Mutating an antibody Fv against a Bacillus MazG-like protein

The target was the NTP pyrophosphohydrolase MazG-like domain-containing protein from Bacillus.

Target sequence: MKIQDMEQWVLDTCEREKWELNPATDMNKLIEELGEVSREIRRFHEGRQRPDEDDNLDKKEIIKEIGSEIGDVLFPLIKIANFYGLSLQDCFQIHKEKMEERYKVNPKNE

Starting Fv, numbered sequentially along each chain: VH: QVQLVESGGGVVQPGRSLRLSCAASGFTYSNYSMHWVRQAPGKGLEWVAVITNYGTGISYIESVKGRFTISRDNSKNTLYLQMNSLRVEDTAVYYCALLRMGYIQPSFNWGQGTLVTVSS VL: DVVMTQSPLSLAVTLGQPASISCRSTQSVLNSEGNTYLNWFQQRPGQSPRRLIYKASNRDSGVPDRFSGSESGTDFTLKISRVEAEDVGLYYCMQDVKWPITFGQGTKVEIK

Predicted starting complex, target first:
Amino acid sequence: MKIQDMEQWVLDTCEREKWELNPATDMNKLIEELGEVSREIRRFHEGRQRPDEDDNLDKKEIIKEIGSEIGDVLFPLIKIANFYGLSLQDCFQIHKEKMEERYKVNPKNE
Amino acid sequence: QVQLVESGGGVVQPGRSLRLSCAASGFTYSNYSMHWVRQAPGKGLEWVAVITNYGTGISYIESVKGRFTISRDNSKNTLYLQMNSLRVEDTAVYYCALLRMGYIQPSFNWGQGTLVTVSS
Amino acid sequence: DVVMTQSPLSLAVTLGQPASISCRSTQSVLNSEGNTYLNWFQQRPGQSPRRLIYKASNRDSGVPDRFSGSESGTDFTLKISRVEAEDVGLYYCMQDVKWPITFGQGTKVEIK
Repeated sequence: MKIQDMEQWVLDTCEREKWELNPATDMNKLIEELGEVSREIRRFHEGRQRPDEDDNLDKKEIIKEIGSEIGDVLFPLIKIANFYGLSLQDCFQIHKEKMEERYKVNPKNE
Repeated sequence: QVQLVESGGGVVQPGRSLRLSCAASGFTYSNYSMHWVRQAPGKGLEWVAVITNYGTGISYIESVKGRFTISRDNSKNTLYLQMNSLRVEDTAVYYCALLRMGYIQPSFNWGQGTLVTVSS
Repeated sequence: DVVMTQSPLSLAVTLGQPASISCRSTQSVLNSEGNTYLNWFQQRPGQSPRRLIYKASNRDSGVPDRFSGSESGTDFTLKISRVEAEDVGLYYCMQDVKWPITFGQGTKVEIK
């Protein structure tokens, strides 16, 4: 699945479900989901200490939860960007141009 | 300026088909769900169908299910309504419409309409 | 389906006098976030419909402030504080919280 496909699905889902684009509400949701990512990262590194548990199984499930929470971050982020008429590609292109100017990087591909 | 221009209406016999088109301009077409709304002569407004921004959500009024197909081509800024097995009660002016709620450019716009007459 | 019922279906008003149109839905028109998906449209003779009010009480761009909308549960009201000659036409309420989208029957406003 490409990033454009994710954005299309998010926007169609919002229209189908009548979920509005509201930057204040979407930002609150984004902050909540970032907190969830942080909690799962702590779980992965701090973990429960049980001598007889399968560490690979537990960490595999926590990695899945980290992935789920990162997905939950993307949803409100796409809504916020779209409210301002931006795609995620637009946002990253703006960032990339800023970084290239700051470091005066010239692309080698002519 | 938002513009919606319907075409493809005409006079047809019951059981025949028509394909309506709606050309859109003056806005970012993929930001809107698109709708068909019809109005029989001297009657009120009746919603017919919707297609979401990228086409994953589609719905029809019950009386046209299985006979009408809504579609869109975002690369051509065009909305379509394929109307098969037409009936006399499908006689109406057909409007294409955009709906936007809570978006950057909130508006609700209608085309001029195209007349479909189904008669023997 | 959400059934929308308007009252009255016809209204004759003296210029400069107020007008009021009621609309009732058979089901809630709130989305999961608590926003009301109720709209009011005006159709002048020979013209395409135009939105007046969205989310029950918000005037659309370019709509005169003599138009206002209000809500109480599933009951909705469009008011024209002082009717002008240009206000003649058909008025519809519409819900778009659920598919199928549904309109009221329409209210014809005339000048007497």

Every structure and binding outcome here was predicted, with no measured affinity behind it.

Round 1 made heavy-chain N53R/G57F/M101F, the first two in CDR-H2 and the third in CDR-H3. The starting Fv had no reliable placement on the target, so the old residues had no assignable contacts. Predicted affinity rose sharply, and this variant became the parent. R53 lay against target L11, formed a salt bridge with E15 and made a backbone hydrogen bond to D12. F57 rested on target R16, while F101 covered target C14, E15, K18, W19 and E20, where a helix gives way to a loop. A complementary charge and added aromatic surface probably anchored the complex, though no single mutation could be credited.

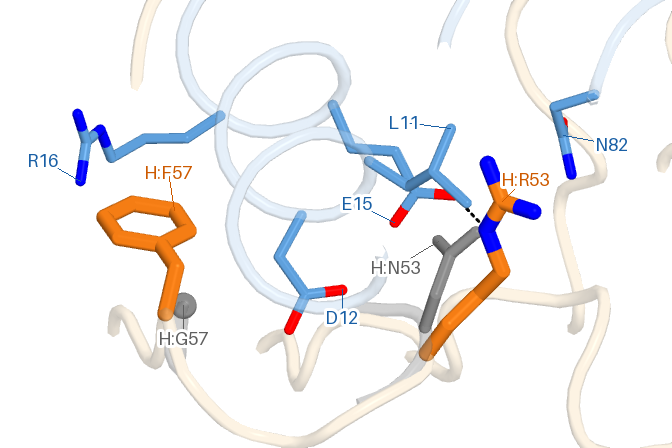
Heavy-chain N53R/G57F, with old side chains in gray, new ones in orange, and target L11, D12, E15, R16 and N82 in blue. Throughout, dashed lines are the polar contacts of just the one model drawn; the text follows the consensus of the predictions, so the two can differ.

Round 2 paired heavy-chain Y54L with light-chain W99L. Y54, in CDR-H2, had lain along target Q8, L11 and D12, while W99, in CDR-L3, touched target K18 and hydrogen-bonded to the R16 backbone. Computed binding went down steeply, and the Fv no longer docked convincingly. Leucine may have been too small to replace one or both rings, and it could not supply tryptophan's side-chain hydrogen bond.

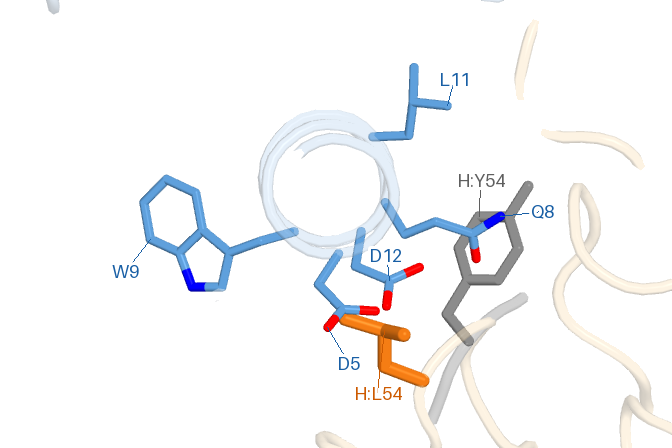
Heavy-chain Y54L beside target D5, Q8, W9, L11 and D12.

Round 3 combined heavy-chain R53E, at the salt bridge to target E15, with light-chain S32F, at a CDR-L1 serine that grazed target W19. Predicted affinity fell far below the parent's. No dependable complex emerged, but a carboxylate facing target D12 and E15 would plausibly turn attraction into repulsion.

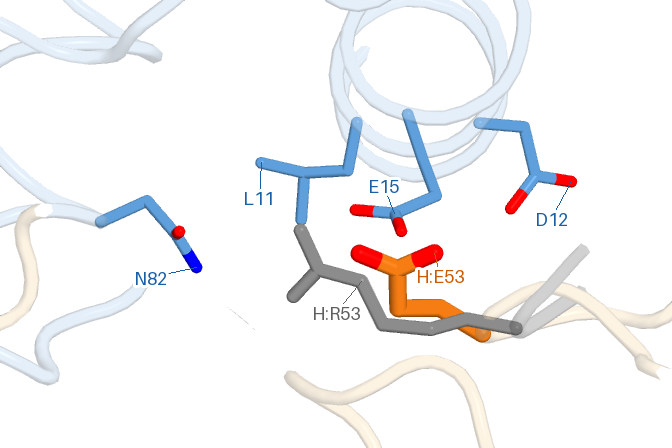
Heavy-chain R53E with target L11, D12, E15 and N82.

Round 4 introduced heavy-chain S33Y/G55R. S33, in CDR-H1, had brushed target E15, and the G55 backbone had bonded to target D12. Computed binding dropped heavily, leaving the Fv's position uncertain. Bulky side chains at these small residues may have kept the loops from approaching the helix.

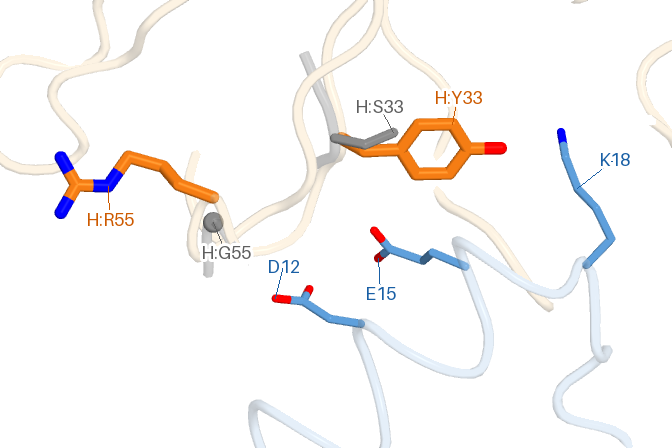
Heavy-chain S33Y/G55R near target D12, E15 and K18.

Round 5 tried heavy-chain Y54H/F101I, changing the ring on target Q8, L11 and D12 and the ring spanning the end of the helix. Predicted affinity fell. H54 kept target Q8 and D12 but lost L11, I101 found no lasting contact, and heavy-chain Y103 lost a hydrogen bond to target N82. Reduced nonpolar coverage by the smaller side chains was a likely cause.

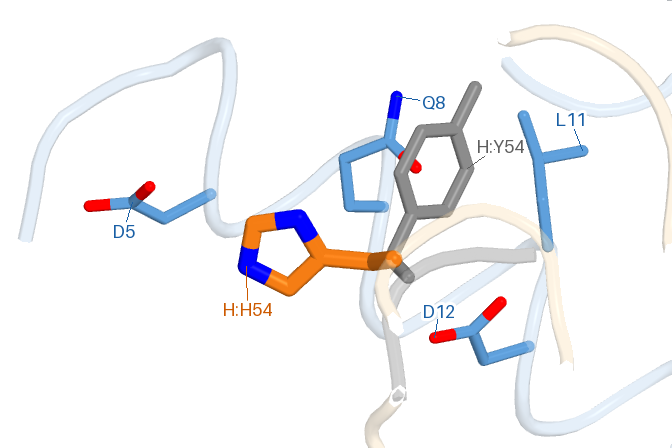
Heavy-chain Y54H with target D5, Q8, L11 and D12.

Round 6 made heavy-chain F57L/Y103H. F57 had leaned on target R16, and Y103, in CDR-H3, had touched target L21 and F83 while hydrogen-bonding to N82. There was a large fall in computed binding. The model offered no trustworthy contacts, although leucine lacks the flat face that suits arginine, and histidine offers less hydrophobic surface than tyrosine.

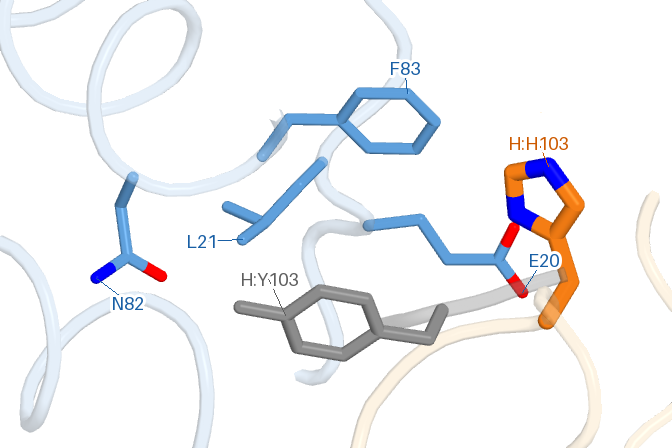
Heavy-chain Y103H, overlaid on the parent's pose, with target E20, L21, N82 and F83.

Round 7 tested heavy-chain Y54F/T56V. Y54 had covered target Q8, L11 and D12, and T56 had held D12 through both backbone and side chain. Computed binding went up, making this the new parent. F54 preserved the tyrosine's contacts, suggesting that the hydroxyl was dispensable. V56 gave up the side-chain hydrogen bond, kept the backbone one and reached target W9. The more hydrophobic patch may have outweighed the losses, which included heavy-chain F101's contacts with target C14, E15 and W19.

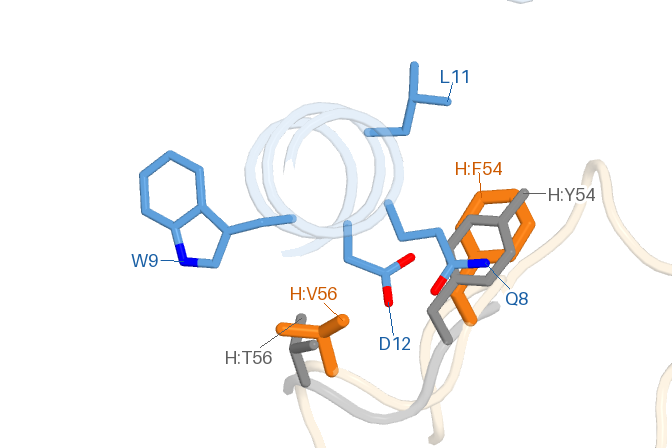
Heavy-chain Y54F/T56V against target Q8, W9, L11 and D12.

Round 8 joined heavy-chain F57S/Y103R to light-chain S32Q. In this parent, F57 met target R16, Y103 only skimmed target L21, and S32 hydrogen-bonded to target W19. Predicted affinity fell sharply, with no settled binding mode. As in round 6, losing the F57 ring was a possible cause, but both rounds also changed Y103.

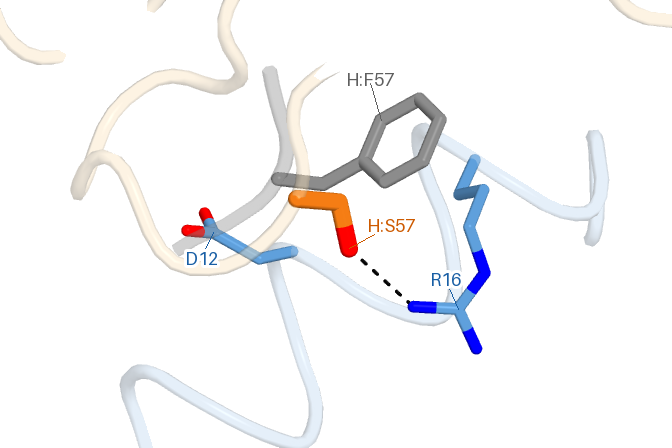
Heavy-chain F57S beside target D12 and R16.

Round 9 altered CDR-L1 with light-chain N31Q/N35D/Y37G. N31 had bonded to the backbone of target K18, N35 and Y37 had bonded to target E20, and the Y37 ring had touched both target residues. Computed binding went far down, and the complex became ill-defined. Removing the ring and placing an acid near E20 could each have loosened the hold on the target loop.

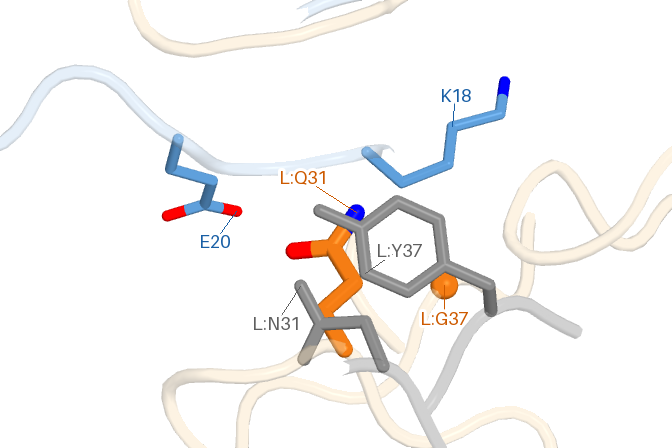
Light-chain N31Q/Y37G with target K18 and E20.

Round 10 brought heavy-chain S33D/T52S. S33 had hydrogen-bonded to target E15, while T52, in CDR-H2, had bonded to target D12 and nestled against D12 and E15. The loss in predicted affinity was large, and the Fv could not be placed reliably. Aspartate probably repelled E15, and serine lacked threonine's methyl group for packing.

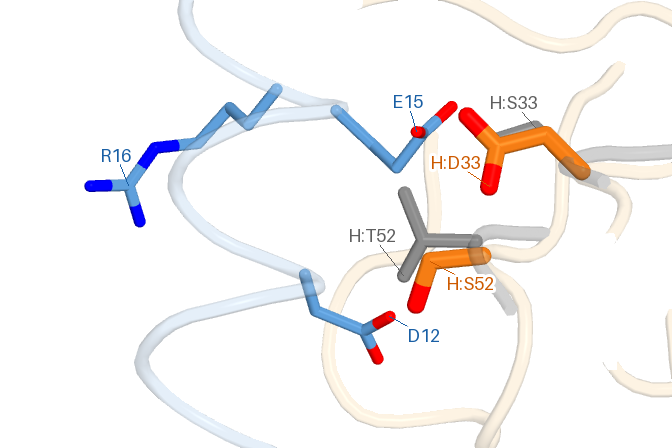
Heavy-chain S33D/T52S, overlaid on the parent's pose, with target D12, E15 and R16.

Round 11 coupled heavy-chain F54K with light-chain E33D. F54 had covered target Q8, L11 and D12, and E33 had bonded to the backbone of target E20 despite their like charges. Computed binding plunged, and no clear interface remained. Lysine's charge might seem suited to D12, but its flexible chain was probably a poor substitute for a ring on L11. The shorter aspartate may also have missed its backbone partner.

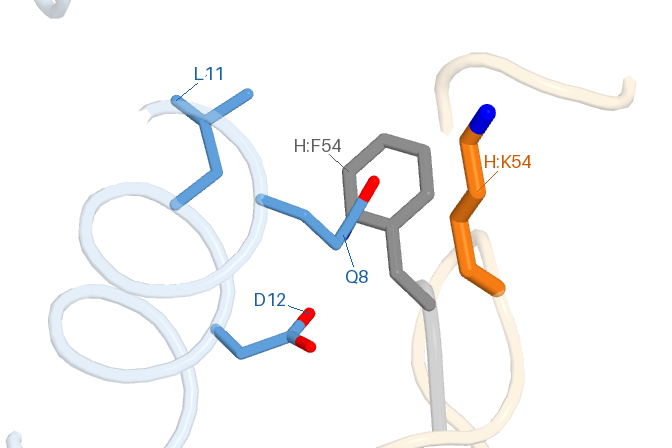
Heavy-chain F54K near target Q8, L11 and D12.

Round 12 made heavy-chain R53H and light-chain S32P. By now R53 lay on target L11 and E15 and hydrogen-bonded to D12 and N82, while S32 bonded to target W19. Predicted affinity fell a long way. H53 added a bond to target D12 but reached neither E15 nor N82, and P32 traded its hydrogen bond for packing against target K18 and W19. Heavy-chain S33 and G55 lost their hydrogen bonds, and F54 left target L11. New packing by heavy-chain S33 and light-chain V97 apparently could not repay the disrupted network.

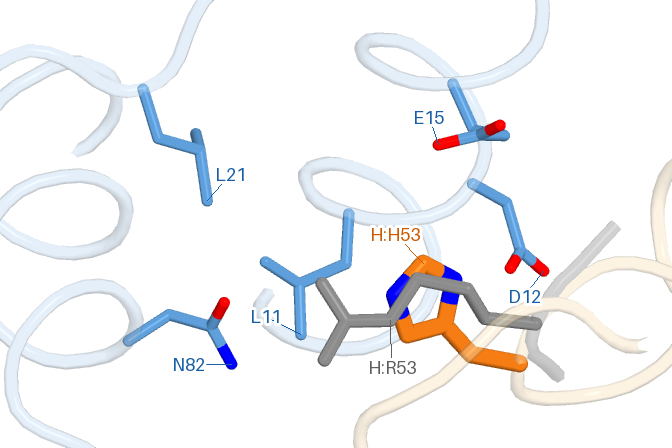
Heavy-chain R53H with target L11, D12, E15, L21 and N82.

Round 13 applied heavy-chain R53Y/F54R to the neighbors that shared target L11 and D12. Computed binding went down drastically, without a credible docked structure. The pair still offered an arginine and an aromatic ring, so their exact placement seemed to matter more than the loop's overall composition.

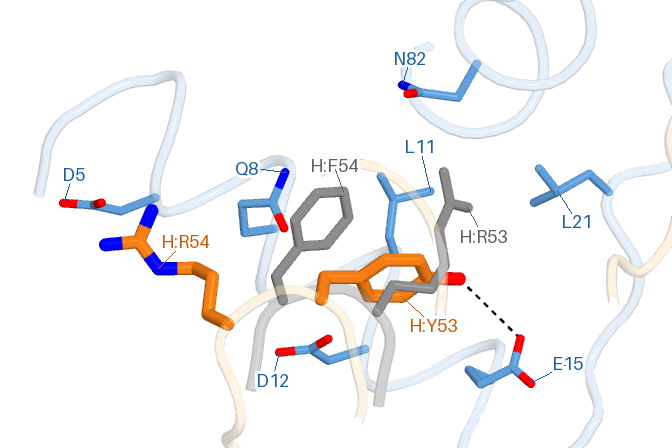
Heavy-chain R53Y/F54R among target D5, Q8, L11, D12, E15, L21 and N82.

Round 14 combined heavy-chain T52K/Y103W with light-chain Y37F. T52 had sat against target D12 and E15, Y103 had grazed target L21, and Y37 had touched target K18 and bonded to E20. Predicted affinity fell steeply, and the binding geometry was unresolved. Lysine may have been too long for the threonine's space despite the nearby acids, though the three effects could not be separated.

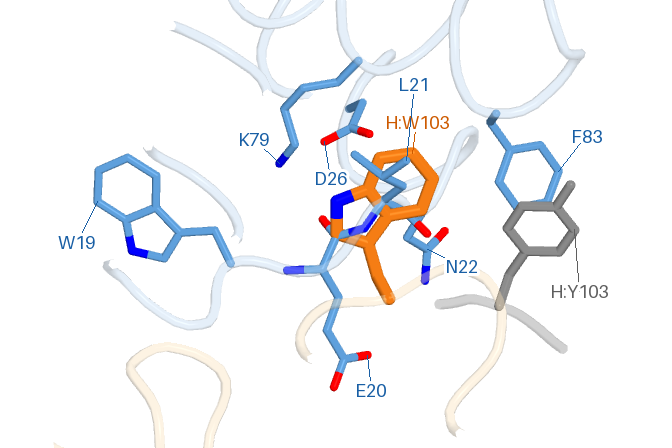
Heavy-chain Y103W, overlaid on the parent's pose, with target W19, E20, L21, N22, D26, K79 and F83.

Round 15 paired heavy-chain T52P with light-chain I101L. T52 had hydrogen-bonded to target D12, whereas I101, in CDR-L3, had no persistent partner. Computed binding ended up much lower. P52 still touched D12 but lost that bond and its contact with target E15, and L101 merely brushed target K18. Heavy-chain R53 shifted from target E15 and N82 toward Q8 and a salt bridge with D12, while heavy-chain F54 slipped off L11. Proline probably reshaped CDR-H2 at a cost that the new salt bridge did not cover.

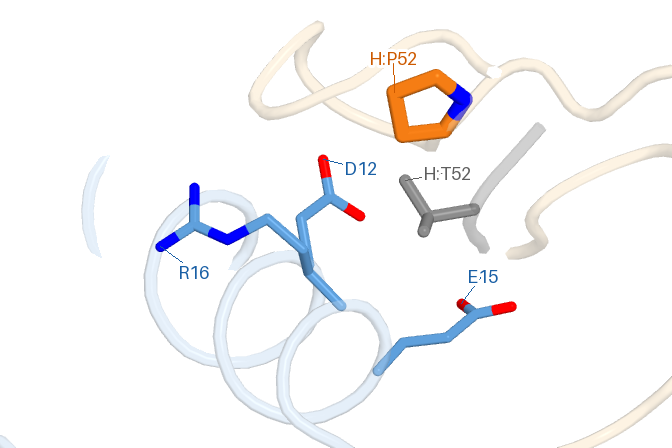
Heavy-chain T52P beside target D12, E15 and R16.

Round 16 tried heavy-chain S33A with light-chain N35D/D96G. S33 had bonded to target E15, N35 to target E20, and the backbone of D96, in CDR-L3, to target K18. Predicted affinity fell. G96 retained the backbone bond, but A33 only skimmed E15, D35 put its negative charge beside E20, and heavy-chain F101 lost target K18. Missing hydrogen bonds and charge repulsion were the likely costs.

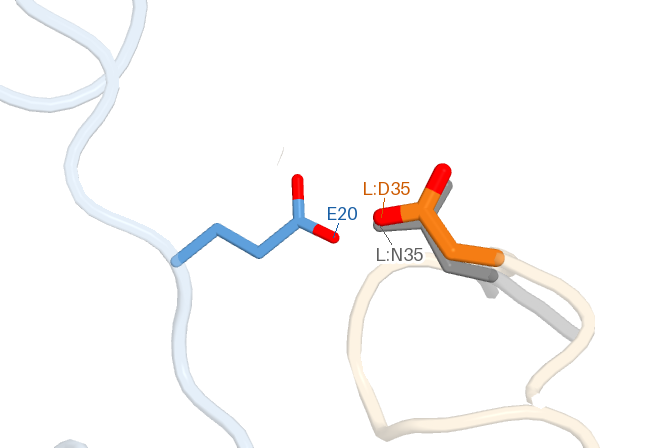
Light-chain N35D next to target E20.

Round 17 made heavy-chain G102Q and light-chain Y37F. G102, in CDR-H3, had no regular contact, while Y37 lay against target K18 and E20 and bonded to the latter. Computed binding went up, and both mutations were kept. Q102 fitted against target E20 and L21 and hydrogen-bonded to the L21 backbone, while F37 retained only K18. Heavy-chain S33 gained a backbone bond to target E15, and heavy-chain F57 spread onto target W9 and D12. Light-chain N35 and W99 lost their hydrogen bonds, and W99 left target K18. The heavy-chain gains plausibly outweighed these losses, but Y37F, also present in round 14, was never tested alone.

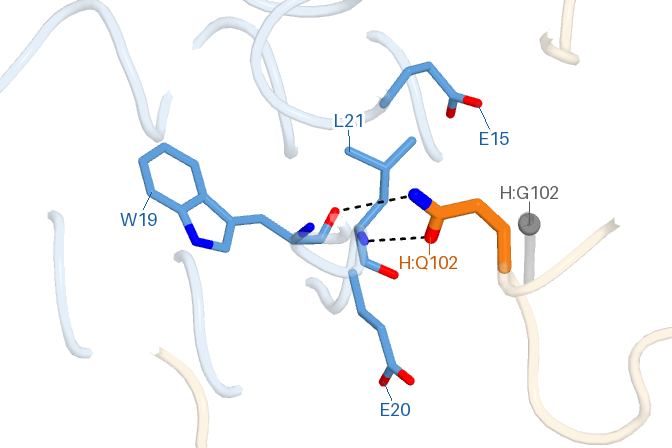
Heavy-chain G102Q with target E15, W19, E20 and L21.

The best design overall came from round 17 and carried heavy-chain N53R/Y54F/T56V/G57F/M101F/G102Q and light-chain Y37F. Its predicted affinity stood far above the starting Fv's, and its interface was modelled with confidence.

Final Fv: VH: QVQLVESGGGVVQPGRSLRLSCAASGFTYSNYSMHWVRQAPGKGLEWVAVITRFGVFISYIESVKGRFTISRDNSKNTLYLQMNSLRVEDTAVYYCALLRFQYIQPSFNWGQGTLVTVSS VL: DVVMTQSPLSLAVTLGQPASISCRSTQSVLNSEGNTFLNWFQQRPGQSPRRLIYKASNRDSGVPDRFSGSESGTDFTLKISRVEAEDVGLYYCMQDVKWPITFGQGTKVEIK

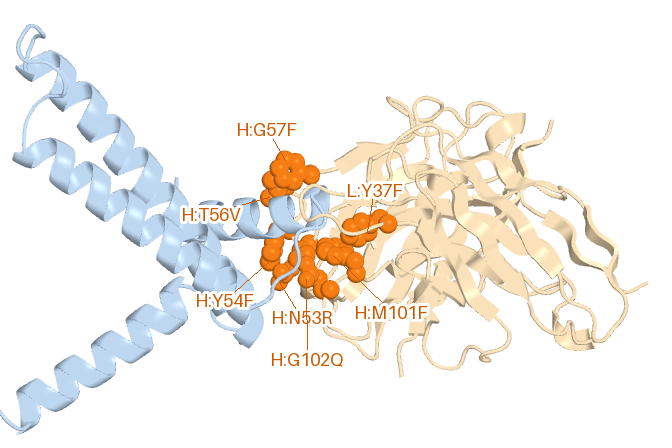
The whole final complex, with the target in pale blue, the Fv in pale orange and side chains that differ from the start as orange spheres.

Against this target, the predictions favored a CDR-H2 fitted closely to the helix around target D12 and E15. On the heavy chain, that meant small hydroxyl-bearing residues at 33 and 52, arginine at 53 to reach target E15 and N82, and backbone hydrogen bonds to D12 from positions 53 to 56, with glycine at 55. Heavy-chain F54, V56 and F57 supplied nonpolar cover from target Q8 to R16. In CDR-H3, the favored combination was aromatic rings at 101 and 103 around a glutamine that bonded to the backbone of target L21.

The light chain held the adjoining target loop through hydrogen bonds from N31, S32 and E33, rings at 37 and 99 against target K18 and R16, and salt bridges from K55 to target E20 and from D96 to target K18. The predictions disfavored variants with acids at heavy-chain 33 or 53 or light-chain 35, bulky residues at heavy-chain 33, 52 or 55, proline at heavy-chain 52 or light-chain 32, or smaller or charged replacements for the interface rings. Because every round changed several residues, these preferences were inferred from combinations rather than established one position at a time.